Binding this site on a Streptomyces anti-sigma factor antagonist means dealing with mixed chemistry. A helix lies beside a set of strands, and together they present nonpolar side chains among glutamates, threonines and backbone groups. Whatever a binder covers loses its contact with water, which is favorable for hydrocarbon but costly for a polar group left without a partner.

Target sequence: MGAMMRHPTYDIRERTVNDNTVIELSGELDLMASTELVACLDAVCEAVPSRLVLDLRRVTFLDCSGLALLCRIRNRLAGGRGQLLLVLDDTRHRRLLRLTGLSDTFDIVTDVATALTRTSPPGRSDTSADGGI

Starting nanobody (VHH) sequence: QVQLVESGGGLVRTGGSLRLSCAASGSIFGLFSTKWYRQAPGLQREWIATIVLQTLKQYASSVEGRFTGSRENEETVYLYLNNLEPEDTAVYYCEVLGFRGGKKYWGQGTQVTVSS

Predicted starting complex, target first:
Amino acid sequence: MGAMMRHPTYDIRERTVNDNTVIELSGELDLMASTELVACLDAVCEAVPSRLVLDLRRVTFLDCSGLALLCRIRNRLAGGRGQLLLVLDDTRHRRLLRLTGLSDTFDIVTDVATALTRTSPPGRSDTSADGGI
Amino acid sequence: QVQLVESGGGLVRTGGSLRLSCAASGSIFGLFSTKWYRQAPGLQREWIATIVLQTLKQYASSVEGRFTGSRENEETVYLYLNNLEPEDTAVYYCEVLGFRGGKKYWGQGTQVTVSS
Repeated sequence: MGAMMRHPTYDIRERTVNDNTVIELSGELDLMASTELVACLDAVCEAVPSRLVLDLRRVTFLDCSGLALLCRIRNRLAGGRGQLLLVLDDTRHRRLLRLTGLSDTFDIVTDVATALTRTSPPGRSDTSADGGI
Repeated sequence: QVQLVESGGGLVRTGGSLRLSCAASGSIFGLFSTKWYRQAPGLQREWIATIVLQTLKQYASSVEGRFTGSRENEETVYLYLNNLEPEDTAVYYCEVLGFRGGKKYWGQGTQVTVSS
């Protein structure tokens, strides 16, 4: 009876910044966290209209399972014409992305303010050559 | 071990309002997504709303603009029903998505009856 429950090693929070939704992940983003978070993050992807900002600056550990989760999120958003922006400033985590060949896979910025000012044009018509239609 | 309780239903006149609640008891961590369904007599259960985390919300077209969901805390979600019509008469259910691989929990429902 007296066994102490361990605290979760990760957390997920929603923040509103200038009327934009930012999802903050914190703690250890490993196999256990990835397995437990996948259904929630899938629901987030389905609920966002066009862009998801994931703030990873409080992630203390990131491994290949965590990277696979991030790739899943990106792929789900891309399939629905959405965009994933990662806020990530930890040099070890950025190195992991580089070593696994994923540095160019994600749109990465170092702070939330930059993520919120980076507009993704809706923009399938932005490159149209016909100009006058 | 986890129990969900919908409450807040009742009898109201056309144009009236109700607040339904979906409350979890027991050890739920990460109550991430709540879906609301309703089932009128003789009809199939209809999805009407999804609330993810705090601000991410989706509504069926039949209720958009009249119903609003909100999360009170990690264990309680509300659904505000406004401008109710007789066609809204149904048993309302919540389904919550818990942590650990997306296990789902259902309540027993709360009756909403809208009189003309």

All structures were modelled, and binding effects were computed from them rather than measured. Residues are numbered sequentially along each chain, not by an antibody scheme. Each step edited the running best, initially the starting nanobody, and was compared with it.

## Step 1: V52R

V52R, in CDR2, was predicted to weaken binding greatly and was discarded. Val52 had rested against Ala43 and Val44 of the target helix, whereas the arginine variant could not be placed reliably. A long, charged side chain probably suited this nonpolar patch poorly.

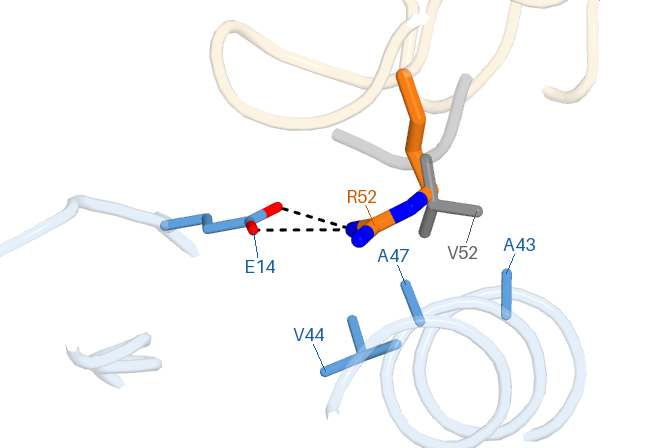
V52R is shown near target Glu14, Ala43, Val44 and Ala47, with the old side chain gray, the new one orange and the target residues blue. Only one of the repeated predictions is pictured each time, with dashes for its possible hydrogen bonds; the description keeps to bonds found in a majority of the models.

## Step 2: T55K

The CDR2 edit T55K left predicted binding about the same and was not adopted. Lysine kept the backbone hydrogen bond and packing with target Glu14 but lost threonine's additional hydrogen bond to it. That bond may have been dispensable, or a positive charge near the glutamate may have compensated.

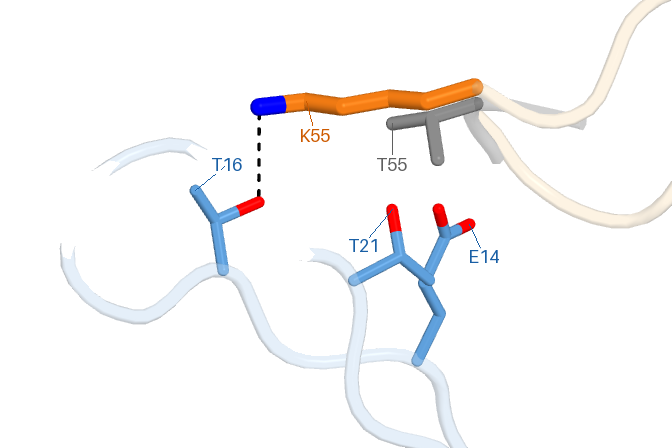
T55K is shown with target Glu14, Thr16 and Thr21.

## Step 3: Q58I

For Q58I, also in CDR2, the predicted effect was negative, so Gln58 stayed. It had formed a hydrogen bond to the backbone of target Glu46, which an isoleucine side chain cannot do. This may explain the result, although the variant's placement was too uncertain to interpret.

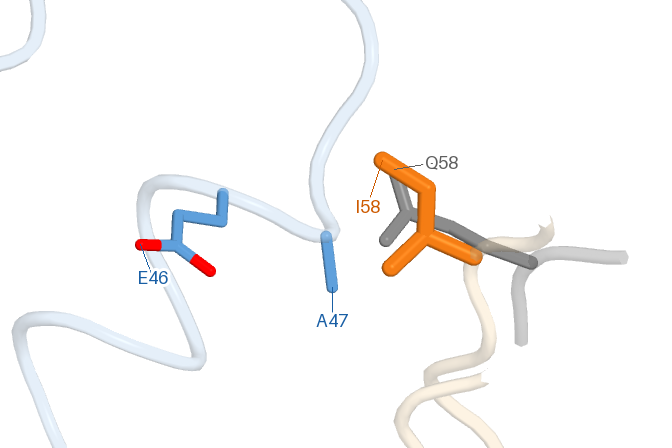
Q58I is shown with target Glu46 and Ala47.

## Step 4: G101N

G101N, in CDR3, was predicted to strengthen binding and entered the running best. Gly101 had only grazed target Thr35 and Glu36, and asparagine made no persistent contact with the target. The contacts did not explain the gain.

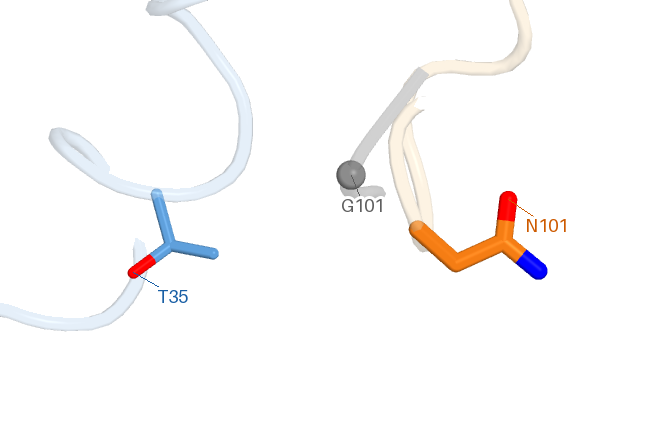
G101N is shown with target Thr35.

## Step 5: T55V

T55V had a strongly negative predicted effect and was dropped. The binder's Thr55 had packed against and hydrogen-bonded to target Glu14, but with valine no dependable binding arrangement emerged. Valine has nearly threonine's shape, with a methyl in place of the hydroxyl. Since lysine had been tolerated, the likely requirement was a polar side chain beside the glutamate rather than one particular bond.

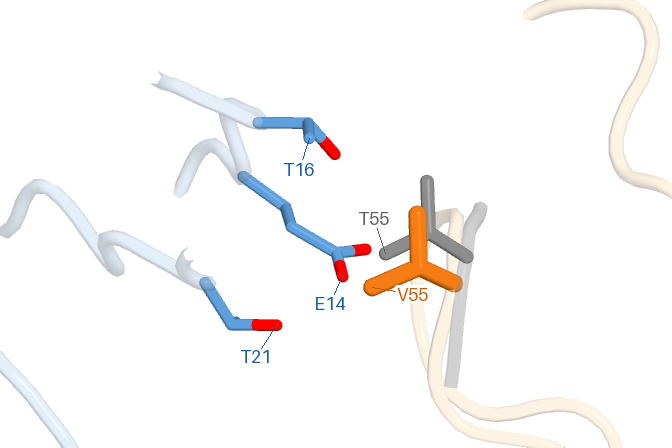
T55V is shown with target Glu14, Thr16 and Thr21.

## Step 6: L31I

The CDR1 edit L31I was predicted to strengthen binding greatly and was carried forward. Neither side chain touched the target consistently, but the binder settled differently. Its Phe32 gained packing against target Val44 and Ile12, the latter a contact also seen at the start, and its Phe99 reached Ile12 too. The benefit therefore seemed indirect: isoleucine, which branches closer to the backbone, may have altered how the loop presented the neighboring ring.

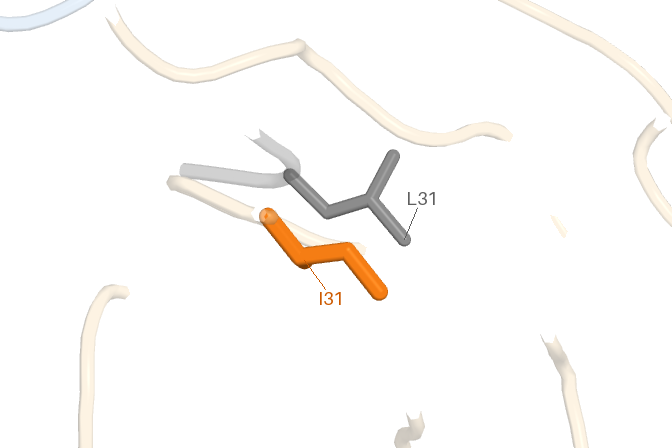
L31I is shown with no target residue close enough to be drawn.

## Step 7: L56V

With L56V in CDR2, binding was predicted to weaken sharply, and leucine was retained. Leu56 had lain against target Thr21, Ala47 and Val48, between a strand and the end of the helix. The variant had no well-defined position on the target. Valine, one carbon smaller, was probably too short to fill this space.

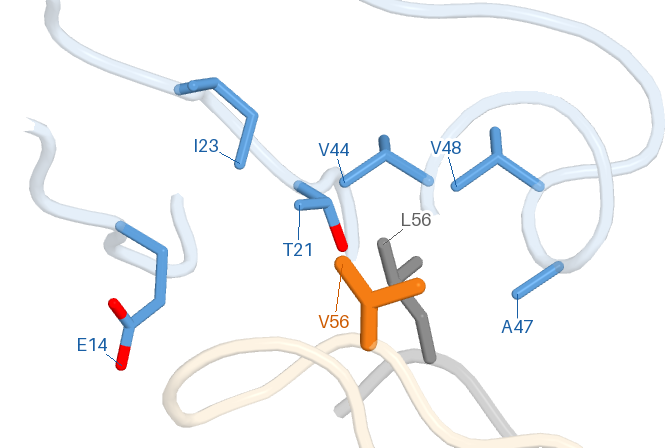
L56V is shown with target Thr21, Ile23, Val44, Ala47 and Val48.

## Step 8: F32K

The predicted effect of F32K, in CDR1, was large and negative, and the edit was rejected. Phe32 had spanned target Ile12 on a strand and Cys40 and Val44 on the helix, while lysine kept only Cys40. A salt bridge from binder Arg100 to target Asp11 also disappeared. A flexible, charged chain was presumably a poor substitute for a broad ring on this hydrophobic surface.

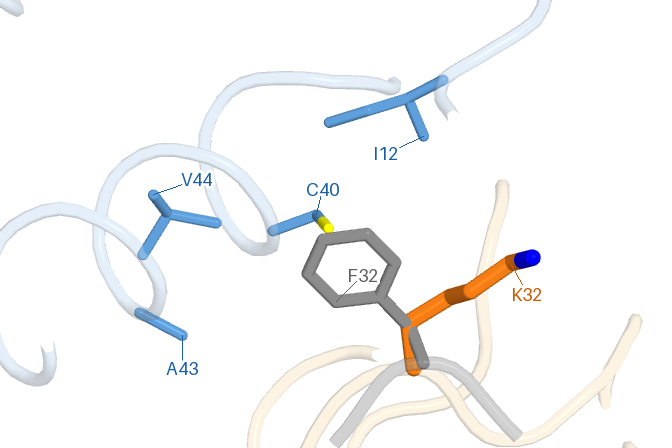
F32K is shown with target Ile12, Cys40, Ala43 and Val44.

## Step 9: S33A+Q54S+L56I+G98I

Together, S33A+Q54S+L56I+G98I were predicted to strengthen binding, and all four joined the running best. In CDR2, Ser54 kept the backbone hydrogen bond to target Glu14, and Ile56 preserved leucine's contacts with target Thr21, Ala47 and Val48. Ala33 in CDR1 only brushed target Ala43, as serine had. Ile98 in CDR3 made no lasting contact, where glycine had skimmed target Cys40.

The binder also moved, losing the packing of its Val52 against Ala47, the hydrogen bond from its Gln58 to the Glu46 backbone, and the salt bridge from its Arg100 to Asp11. These contacts did not account for the improvement, and no single edit could be credited.

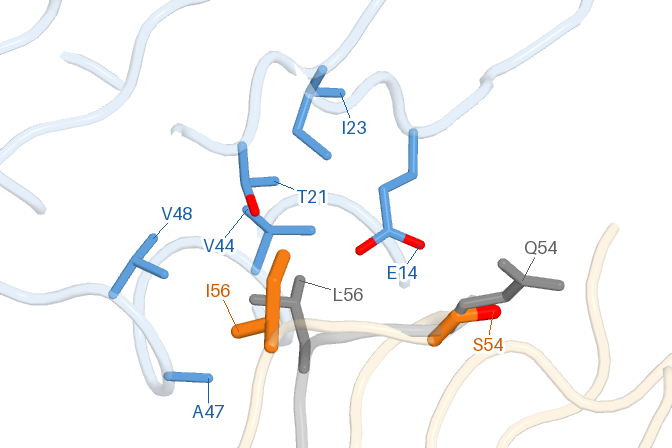
L56I and Q54S are shown with target Glu14, Thr21, Ile23, Val44, Ala47 and Val48.

## Step 10: F32L

F32L was predicted to weaken binding greatly, leaving the running best unchanged. The ring had covered target Ile12, Cys40 and Val44, and with leucine the complex could not be modelled with confidence. Because leucine is also nonpolar, the size or flatness of phenylalanine appeared to matter beyond hydrophobicity alone.

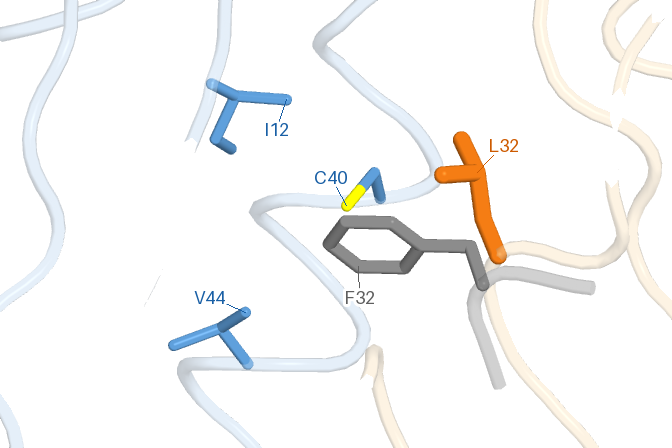
F32L is shown with target Ile12, Cys40 and Val44.

## Step 11: F32Q

For F32Q the predicted effect was strongly negative, and it was not kept. Glutamine touched target Cys40 but lost Ile12 and Val44. As the binder shifted, its Leu53 met Cys40, its Ser54 added a hydrogen bond to Glu14 and its Ile56 reached Val44, while its Leu97 left Cys40. The new contacts apparently could not offset replacing the ring with a polar amide.

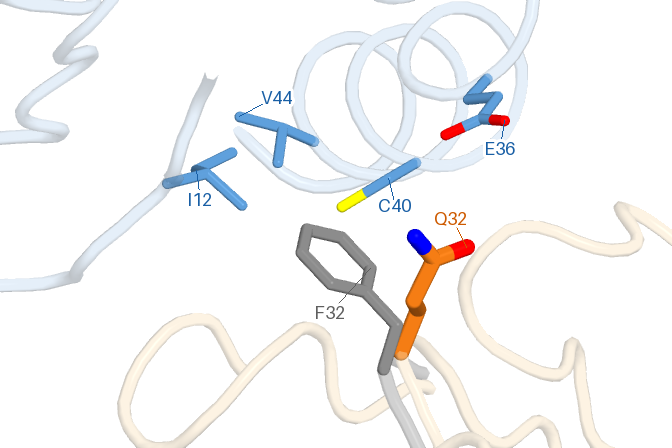
F32Q is shown with target Ile12, Glu36, Cys40 and Val44.

## Step 12: S54N

S54N was essentially neutral for predicted binding, so serine remained. Both residues made the backbone hydrogen bond to target Glu14, as glutamine had earlier. A main-chain interaction would explain why this CDR2 position accepted different polar side chains.

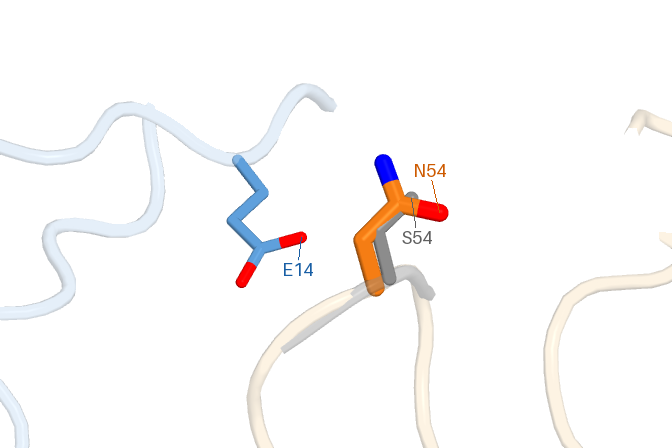
S54N is shown with target Glu14.

## Step 13: F32A

F32A was predicted to weaken binding severely and was set aside. Alanine retained target Cys40 but not Ile12 or Val44. In the altered arrangement, binder Ser54 gained a hydrogen bond to target Glu14, binder Ile56 and Gln58 met target Val44 and Ala47 respectively, and binder Leu97 lost Cys40. A methyl group was probably far too small to bridge strand and helix.

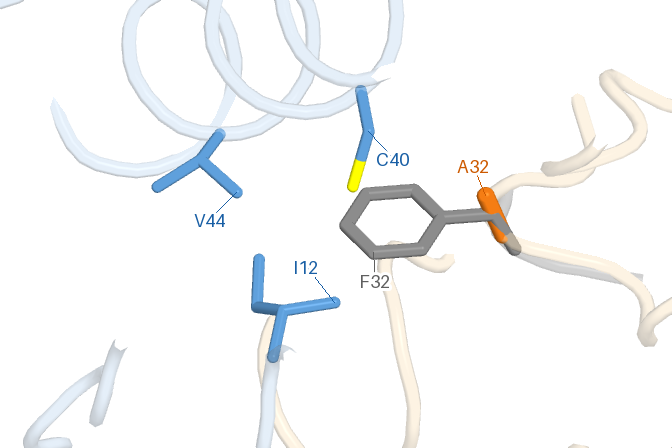
F32A is shown with target Ile12, Cys40 and Val44.

## Step 14: I28T

The CDR1 edit I28T had a positive predicted effect and became part of the running best. Neither residue held a stable contact with the target, although Glu74 in the binder framework gained packing against target Met5. The effect may have been indirect, and contacts at the edited position offered no explanation.

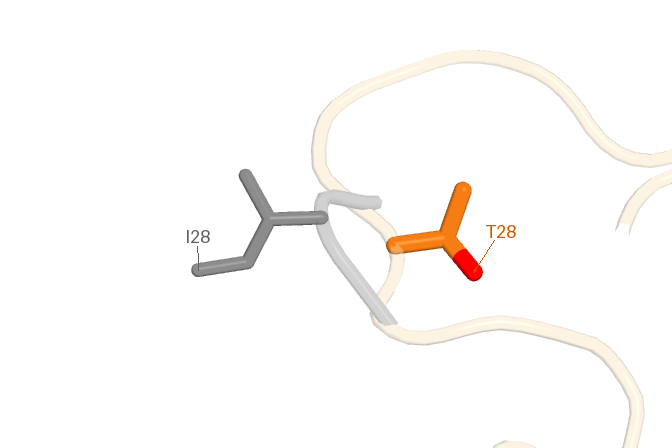
I28T is shown with the old binder laid onto the new pose and no target residue close enough to be drawn.

## Step 15: F99Y

F99Y, in CDR3, was predicted to weaken binding and was not adopted. Phe99 had packed against target Met5, Arg6, Tyr10 and Ile12. Tyrosine kept only the Ile12 packing, while forming hydrogen bonds to target Asp11 and the Ile12 backbone. Binder Arg100 gained contact with target Pro8 and a hydrogen bond to the Tyr10 backbone, but binder Phe32 and Leu53 lost target Met5, and Leu53 also lost target Ala3. Hydrogen bonds largely replace bonds to water, so they may have been worth less than the packing given up.

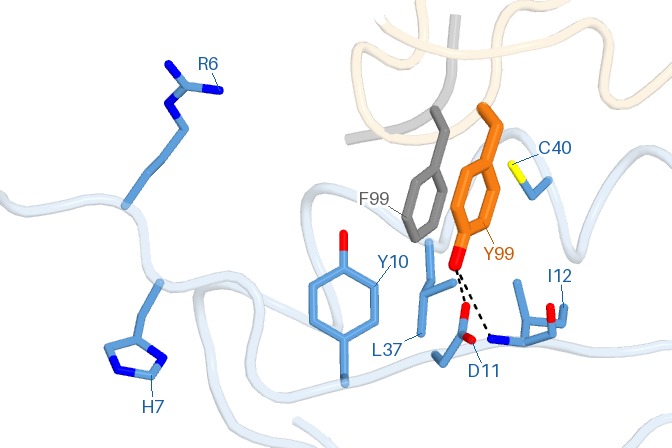
F99Y is shown with target Arg6, His7, Tyr10, Asp11 and Ile12.

## Step 16: F32L+A33M+L53F+S54F

The combination F32L+A33M+L53F+S54F had a large negative predicted effect and was discarded. In CDR1, Leu32 kept target Cys40 but lost Met5, Ile12 and Val44, and Met33 lay against target Ala39. In CDR2, Phe54 kept the backbone bond to target Glu14. Phe53 also stayed against Glu14 but exchanged target Ala3 and Met5 for Ile12, Ile23, Cys40 and Val44, much of the surface that Phe32 had covered.

The binder shifted, with its Ile56 trading Ala47 for Val44 and its Arg100 reaching Pro8 and Tyr10. Its Lys35 lost a salt bridge to Glu46, and its Glu74 left Met5. F32L had been very unfavorable alone and may have sufficed here. A ring supplied from position 53 did not rescue the design, though the separate effects of the other edits remained unknown.

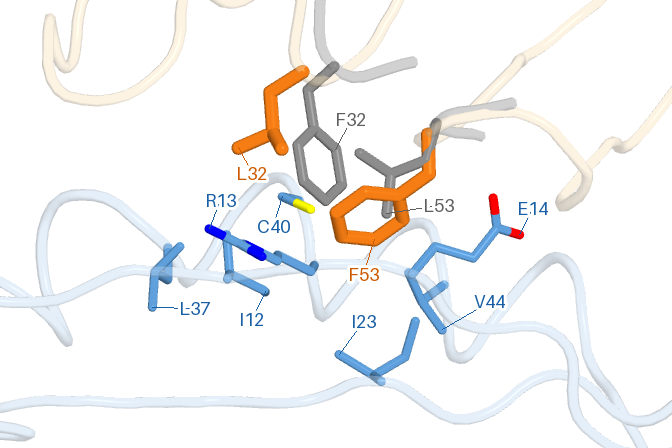
L53F and F32L are shown with target Ile12, Glu14, Ile23, Cys40 and Val44.

## The resulting design

The best design overall came from step 14 and carried I28T+L31I+S33A+Q54S+L56I+G98I+G101N. It was predicted to bind far more strongly than the starting nanobody, and its interface was modelled with confidence.

Final sequence: QVQLVESGGGLVRTGGSLRLSCAASGSTFGIFATKWYRQAPGLQREWIATIVLSTIKQYASSVEGRFTGSRENEETVYLYLNNLEPEDTAVYYCEVLIFRNGKKYWGQGTQVTVSS

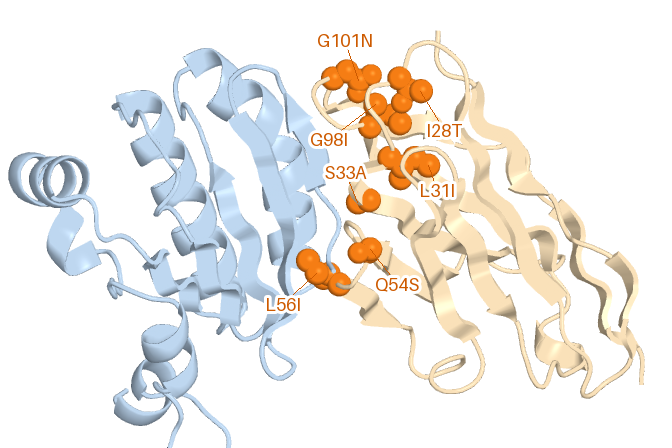
The final complex is shown with the target pale blue, the binder pale orange and the side chains that differ from the start as orange spheres.

## What the predictions favored

The predictions favored hydrophobic coverage of the surface between the target's helix and strands. Binder Phe32 was central, contacting target Met5, Ile12, Cys40 and Val44, and lysine, leucine, glutamine and alanine all fared far worse there. Binder Phe99 extended this coverage along the strands and was preferred to tyrosine. Along the helix, binder Val52 met Ala43 and Val44, and the untested Leu97 met Ala39 and Cys40. Binder position 56, against target Thr21 and Ala47, appeared to need the bulk of leucine or isoleucine.

Polar contacts bordered this core. Binder positions 54 and 55 made backbone hydrogen bonds to target Glu14, with serine or asparagine accepted at 54 and threonine or lysine at 55. Binder Lys35 and Arg100 formed salt bridges with target Glu46 and Glu36 respectively, although neither was edited. Loop positions outside the contact surface also mattered, since Thr28, Ile31 and Asn101 each improved the binder's predicted binding.

Overall, the predictions favored keeping phenylalanine at binder positions 32 and 99 and glutamine rather than isoleucine at 58, while avoiding a large charged residue at 52, a nonpolar one at 55 and a shortened one at 56.